A minibinder for a DjlA N-terminal domain protein

The binder covers a mostly helical, hydrophobic surface, edged by an acidic loop, on a co-chaperone DjlA N-terminal domain-containing protein from Hyphomicrobiales. All structures and binding effects here are computed rather than measured, and may be mistaken.

Target sequence: MAGGIIDTIRSMLDRERNVRLVASDPALTAELLLLFRVILADGDVRGEELAMFKRICAEAFGLDPEAMDGVYQYLQDYAYETTDAQSSAVFLEMPLERRKALLDHMIAIAESDHAVDDKELRLIERTADMLGFDLRETRGG

Starting binder: MEEEFEREDAEFQRRGRALKARARELMARSFMSPELGRAMYEYLMFLVEYEKFLERWARARRQ

Folding the sequences together gives this model.
């Protein structure tokens, strides 16, 4: 029957592919770290947080959600070696469409299991400002 | 049996809240730091454990 060896090799290749995708793209690395900040901003512990994060990884970033352990390790290594200033610089170089997508993903996580609370809203607002958006843009009431 | 799952869930909740609280304190001090990265990693690994627990509980409920 279908081999544990073939499945094992495929898992290893998927894990390495995930890490390569993230490690080769500083913007993706920064995006993932920001999405986790939204998860952390809410004081409640909810199982839906990881599920939504993995869904975004699969649908938006092409990462295999079943092979994420290497990505988590890489993010820790990246955070250990990267200063606050270096992290912020990556956001200044992001194309506009990526910055908009990032905000959409942050909102999706914040809304995944409840209404967005004040702390999550403030984080999203500060992030939008850092990304160069003016949140007081025209509101046609 | 349901009481046992509820007790385990309460323990997961206590651990998770403590990990989040530490991470939130670090987030208040800077946008990114090595300490925050470690706290994020610890919470991620906690969530992997918690997800597995919730799956066990859901299966027990289905009978």
């Amino acid at each position: 029957m279908a081999g544990g060896i073939i499945d094992t090799i495929r898992s290893m290749l998927d894990r390495e592919r995930n890490v390569r995708l993230v490690a080769s793209d500083p913007a993706l690395t920064a995006e993932l770290l920001l999405l986790f900040r939204v998860i952390l901003a809410d004081g409640d512990v909810r199982g839906e947080e990881l599920a939504m994060f993995k869904r975004i990884c699969a649908e938006a970033f092409g990462l295999d959600p079943e092979a994420m352990d290497g990505v988590y390790q890489y993010l820790q290594d990246y955070a250990y070696e990267t200063t606050d200033a270096q992290s912020s610089a990556v956001f200044l170089e992001m194309p506009l469409e990526r910055r908009k997508a990032l905000l959409d993903h942050m909102i999706a996580i914040a809304e995944s299991d409840h209404a967005v609370d004040d702390k999550e809203l403030r984080l999203i607002e500060r992030t939008a400002d850092m990304l160069g958006f003016d949140l007081r843009e025209t509101r046609g009431g | 049996m349901e009481e046992e799952f509820e007790r385990e869930d309460a323990e997961f909740q206590r651990r998770g809240r403590a990990l989040k609280a530490r991470a939130r304190e670090l987030m208040a001090r800077s946008f990114m730091s090595p300490e925050l990265g470690r706290a994020m990693y610890e919470y991620l690994m906690f969530l992997v454990e918690y997800e597995k627990f919730l799956e066990r509980w859901a299966r027990a409920r289905r009978q």

The binder's first helix places Lys20 against the target's acidic loop, around Asp42 and Asp44. Its second helix lies across target Leu33, Phe36, Leu40 and Leu50, and the connecting loop sets Phe31 against target Leu34, Phe91 and Met130.

The first variant, Gly37→Ile in the second helix, is favored by the calculation over the starting design. Glycine only grazes target Gln76 and Ala79, whereas isoleucine rests against Leu33, Tyr78 and Ala79. The branched side chain probably fills hydrophobic space that glycine leaves empty. This becomes the best design so far.

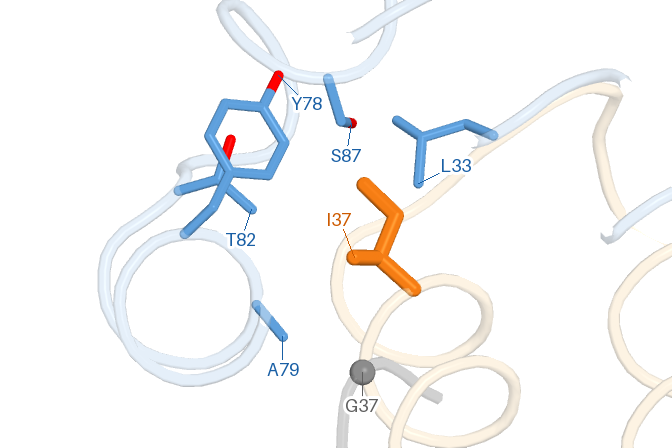
Gly37→Ile, with the old residue in gray, the new in orange, and target residues including Leu33, Tyr78 and Ala79 in blue. Each close-up shows one of several predicted models, with close polar atoms joined by dashes; the text follows the consensus of the predictions, so the two can differ.

Lys20→Arg, in the first helix, is disfavored against that design and dropped. Lysine hydrogen-bonds to the target backbone at Ile39, Asp42 and Asp44 and forms a salt bridge with Glu49. Arginine keeps the bridge but bonds to Gly43 in place of Asp44, so its broader tip may fit the loop less well.

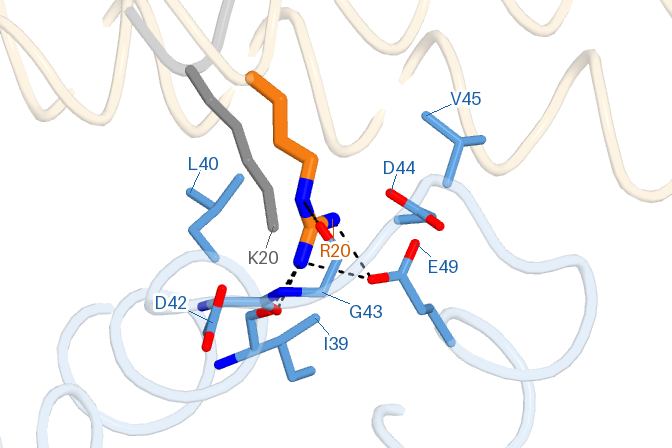
Lys20→Arg beside target Ile39, Asp42, Gly43, Asp44 and Glu49.

Pairing Pro34→Asn with Leu47→Gln, both in the second helix, leaves the calculation about level, and neither is kept. Asparagine trades proline's packing against target Thr82, Thr83 and Asp84 for hydrogen bonds to Thr82 and Asp84. Glutamine gives up contact with target Leu50 and bonds to Arg46 and Glu49. The polar gains may simply offset the lost packing.

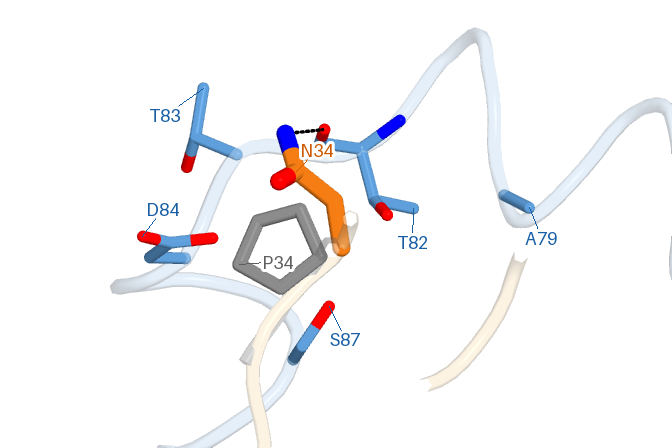
Pro34→Asn near target Thr82, Thr83 and Asp84.

Phe31→Val in the connecting loop, with Glu42→Ala in the second helix, also makes little difference and is set aside. Valine retains target Met130 and the backbone bond to Arg37, but loses the ring's contacts with Leu34 and Phe91. New hydrogen bonds from binder Arg24 may compensate. Binder position 42 hardly engages the target either way.

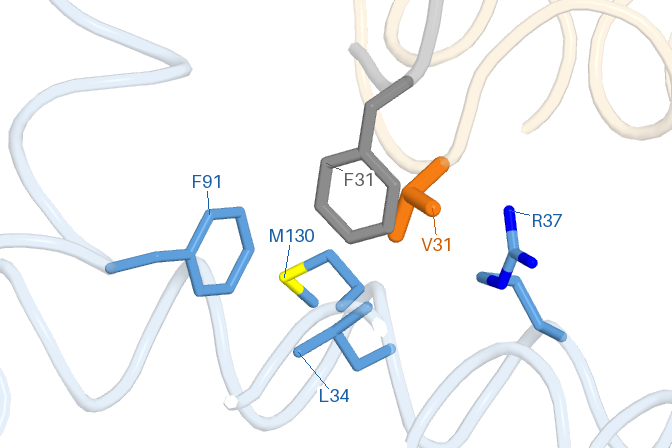
Phe31→Val with target Leu34, Arg37, Phe91 and Met130.

Glu42→Ile alone is neither favored nor disfavored, so the best design so far stands. Glutamate only brushes target Tyr80, and isoleucine finds no lasting partner, suggesting there is little here for it to bury against.

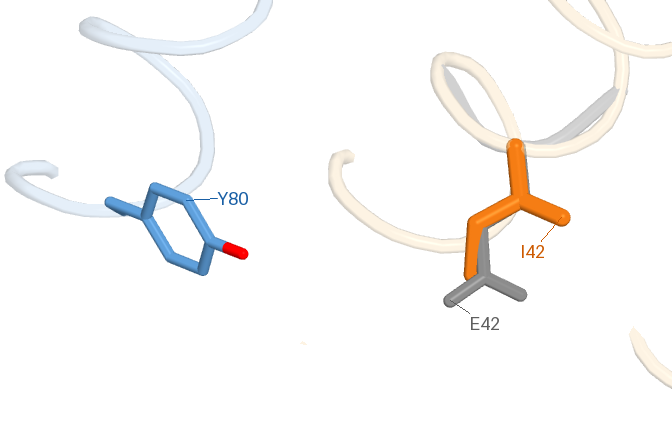
Glu42→Ile near target Tyr80.

The second-helix pair Glu42→Lys and Tyr43→Lys is strongly disfavored and discarded. Lys43 still touches target Leu40, but replaces tyrosine's hydrogen bond to Glu49 with one to the Gly43 backbone. Binder Lys20 also loses its bonds to target Ile39 and Asp42. Lys42 makes no stable contact, so disruption around position 43 is a plausible cause, though the edits are not separated.

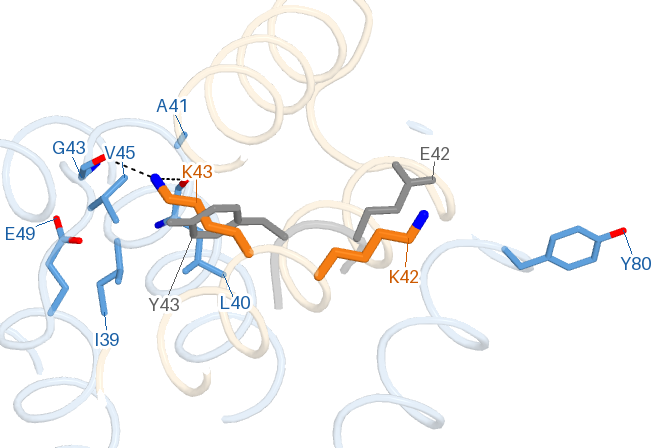
Tyr43→Lys and Glu42→Lys with target Leu40, Gly43, Glu49 and Tyr80.

With Ala23→Val in the first helix, the calculation favors the variant, which becomes the best design so far. Both residues touch target Leu40, and the larger valine may cover it more snugly. Neighboring binder Arg24 gains hydrogen bonds to the target backbone at Leu40 and Ala41, while binder Met27 loses contact with those residues.

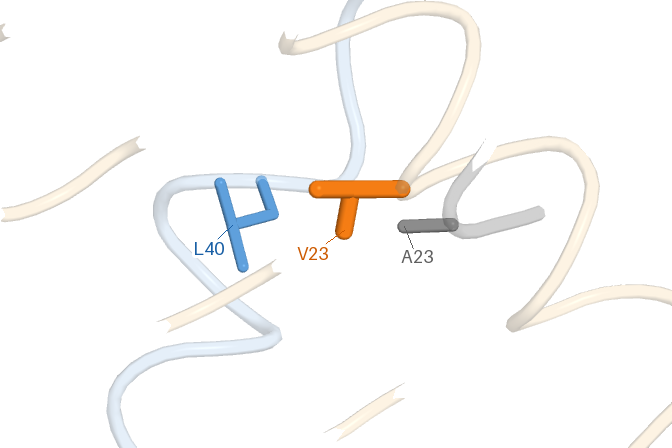
Ala23→Val beside target Leu40.

Next come Pro34→His and Glu51→Asp, far apart on the second helix, and together they are favored. Proline leans on target Thr83 and Asp84, whereas histidine hydrogen-bonds to Asp84 through both side chain and backbone. Aspartate keeps glutamate's contact with target Leu50 but loses its salt bridge to Lys54. The new bonds may help, but neither edit can be credited alone. Both are carried forward.

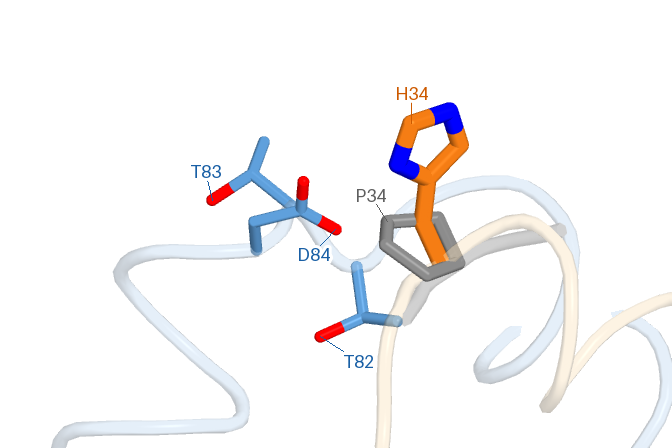
Pro34→His with target Thr82, Thr83 and Asp84.

Tyr43→Phe with Leu44→Ile is heavily disfavored relative to this updated design, and both are dropped. Removing the hydroxyl costs the hydrogen bond to target Glu49, although the ring touches Phe36 and Leu40. Isoleucine meets the same target residues as leucine: Phe36, Phe53 and Tyr72. The missing bond, isoleucine's branching close to the helix backbone, or both could be responsible.

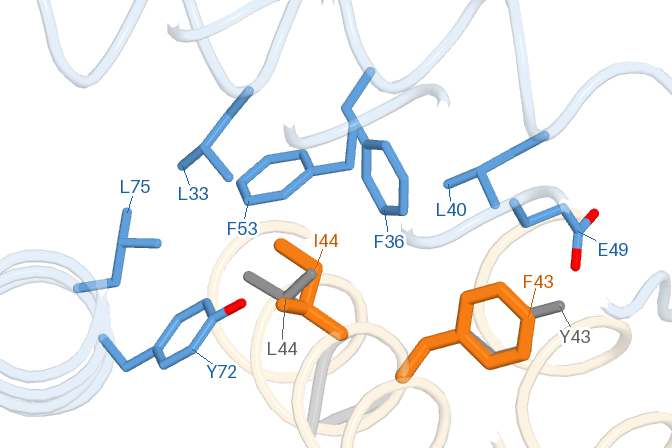
Leu44→Ile and Tyr43→Phe among target Phe36, Leu40, Glu49, Phe53 and Tyr72.

Combining Arg38→Gln and Leu47→Ile in the second helix brings no clear change, and neither is adopted. Glutamine stays against target Ala79 and Tyr80 without arginine's hydrogen bond to the Ala79 backbone. Isoleucine preserves leucine's contacts with target Phe36, Glu49 and Leu50. The similar packing may explain the similar result.

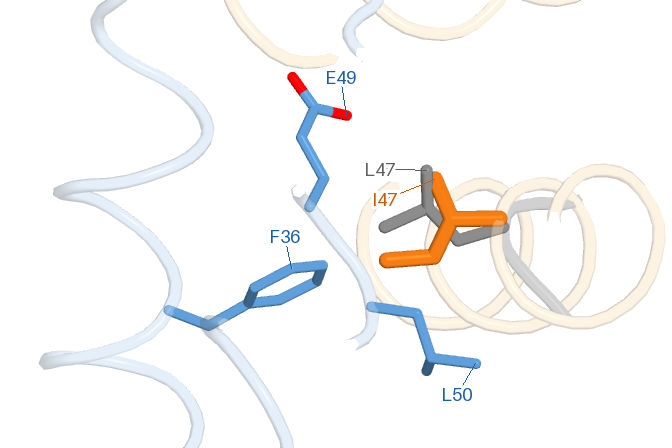
Leu47→Ile with target Phe36, Glu49 and Leu50.

Gln13→Ile in the first helix, with Met40→Trp in the second, is disfavored and left behind. Isoleucine still touches target Val45 but cannot make glutamine's hydrogen bond to its backbone. Tryptophan keeps methionine's contacts with target Leu33 and Phe36 and reaches Leu32 and Leu75, but leaves Leu40. Either edit could carry the cost.

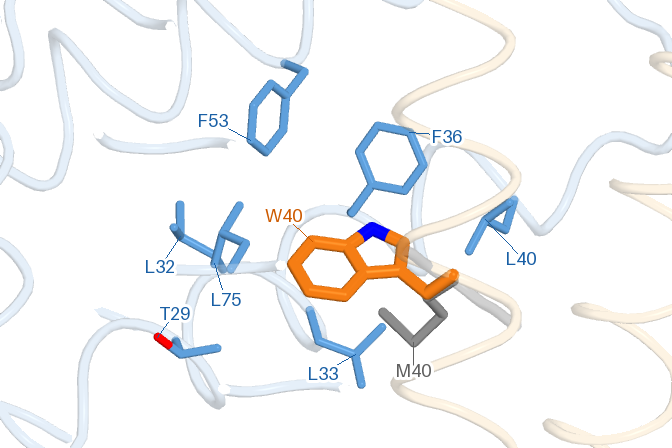
Met40→Trp among target Leu32, Leu33, Phe36, Leu40 and Leu75.

The charge reversal Lys20→Glu comes out about even with the best design so far and is not kept. Lysine's bonds to the target backbone and its bridge to Glu49 disappear. Glutamate sits near the like-charged Glu49 but forms a salt bridge with target Arg46, an alternative pairing that may make up for the losses.

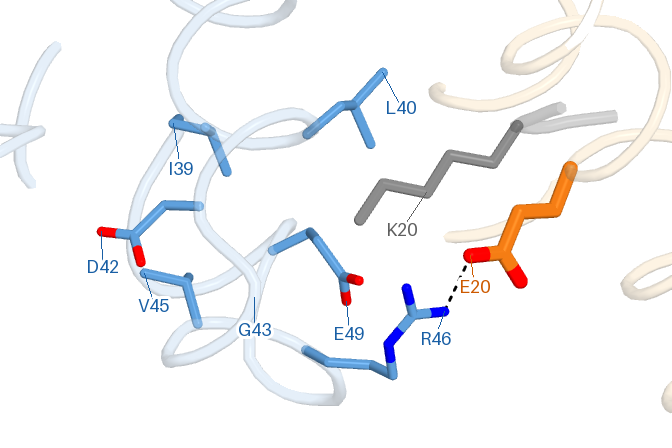
Lys20→Glu near target Asp42, Arg46 and Glu49.

When Leu44→Ile is joined by Asp51→Gln, the calculation strongly disfavors the variant, and it is discarded. Isoleucine again keeps leucine's aromatic neighbors, while glutamine only skims target Leu50, where aspartate had rested. Binder Leu54 also loses target Gly47. Both variants containing Ile44 fare poorly, but each has another edit that could explain it.

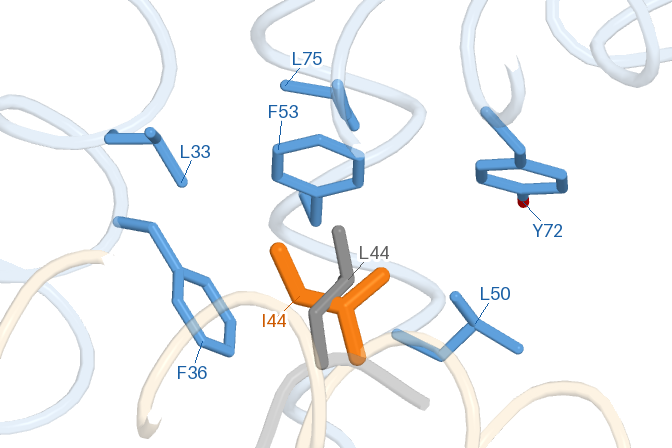
Leu44→Ile with target Phe36, Phe53 and Tyr72.

Asp51→Leu by itself is also disfavored by a wide margin, so aspartate stays. Despite being hydrophobic, leucine scarcely reaches target Leu50, and binder Lys20 and Arg24 lose bonds to the target backbone at Ile39 and Leu40. An acidic residue may help maintain the binder's overall placement, though the local contacts do not explain so large an effect.

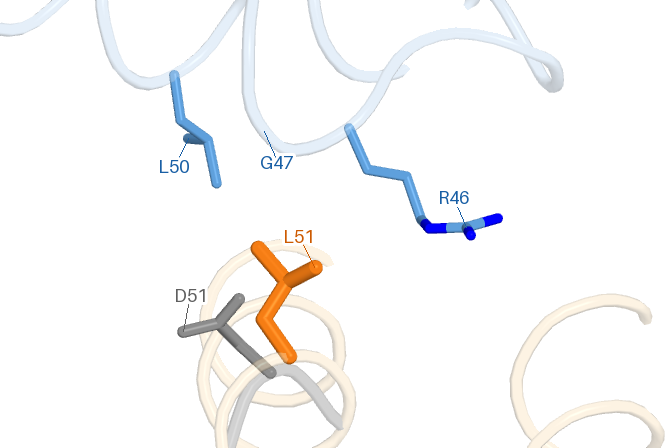
Asp51→Leu near target Arg46, Gly47 and Leu50, with the old binder overlaid on the new pose.

Tried alone, Met40→Trp is disfavored, and methionine is retained. The ring again gains target Leu32 and Leu75 at the expense of Leu40, while binder Gln13 and Arg17 lose packing against target Val45. This edit is thus enough to worsen the prediction, perhaps because its bulk shifts the binder.

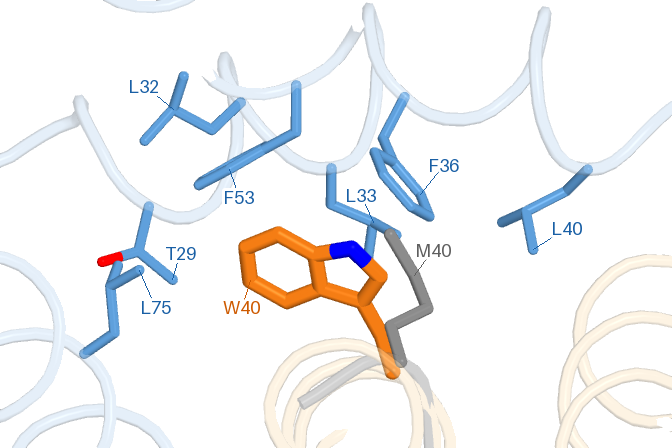
Met40→Trp beside target Leu32, Phe36, Leu40 and Leu75.

Lys20→Ala is strongly disfavored by the calculation and is not adopted. Alanine loses lysine's bonds to the target backbone and its bridge to Glu49, and makes no lasting contact of its own. Since glutamate is tolerated, the position seems to need a well-fitting polar partnership more than a particular charge.

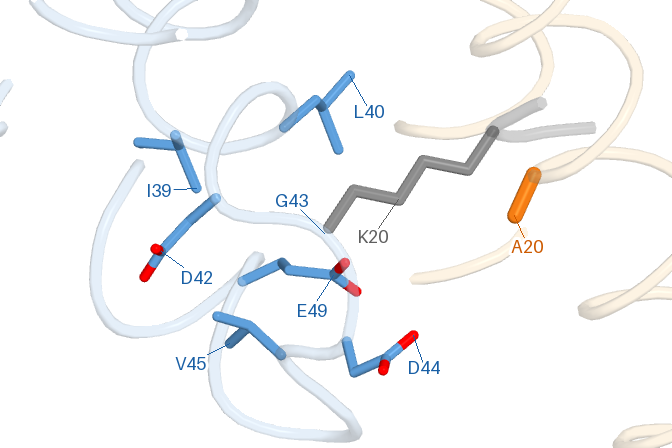
Lys20→Ala with target Ile39, Asp42, Asp44 and Glu49.

The best design overall carries Ala23→Val, Pro34→His, Gly37→Ile and Glu51→Asp. It is strongly favored over the start, and its interface is predicted with confidence.

Final binder: MEEEFEREDAEFQRRGRALKARVRELMARSFMSHELIRAMYEYLMFLVEYDKFLERWARARRQ

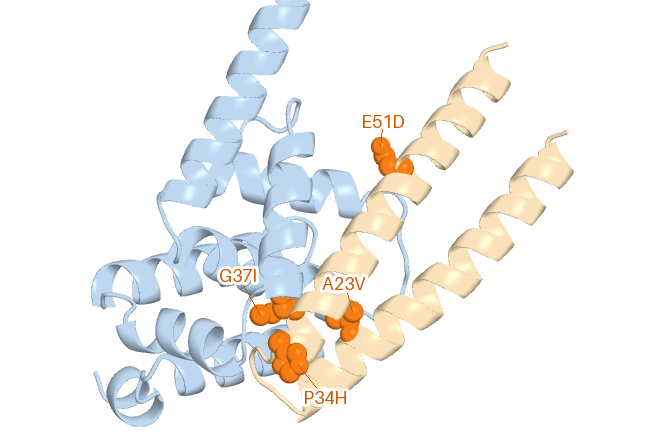
The final complex, with the target pale blue, the binder pale orange and the side chains that differ from the start as orange spheres.

The predictions favor a binder that covers this target's hydrophobic face with medium-sized nonpolar side chains: Ile37 against target Leu33, Tyr78 and Ala79, Val23 against Leu40, and Met40 across Leu33, Phe36 and Leu40. Enlarging the small residues at binder positions 23 and 37 helps, whereas tryptophan at 40 is best avoided. Binder Leu44, among the target's aromatic rings, and Tyr43, bonded to target Glu49, are prudent to keep, although the evidence comes only from paired edits.

Around that core, the predictions favor polar residues. Lysine at binder position 20 suits the acidic loop, and glutamate does about as well, but arginine is disfavored and alanine much more so. Binder His34, beside target Asp84, and Asp51, beside target Leu50, are favored as a pair. Position 51 is best kept acidic, with leucine in particular avoided. Binder positions 31, 38, 42 and 47 appear more tolerant, though no variant that changes them improves predicted binding.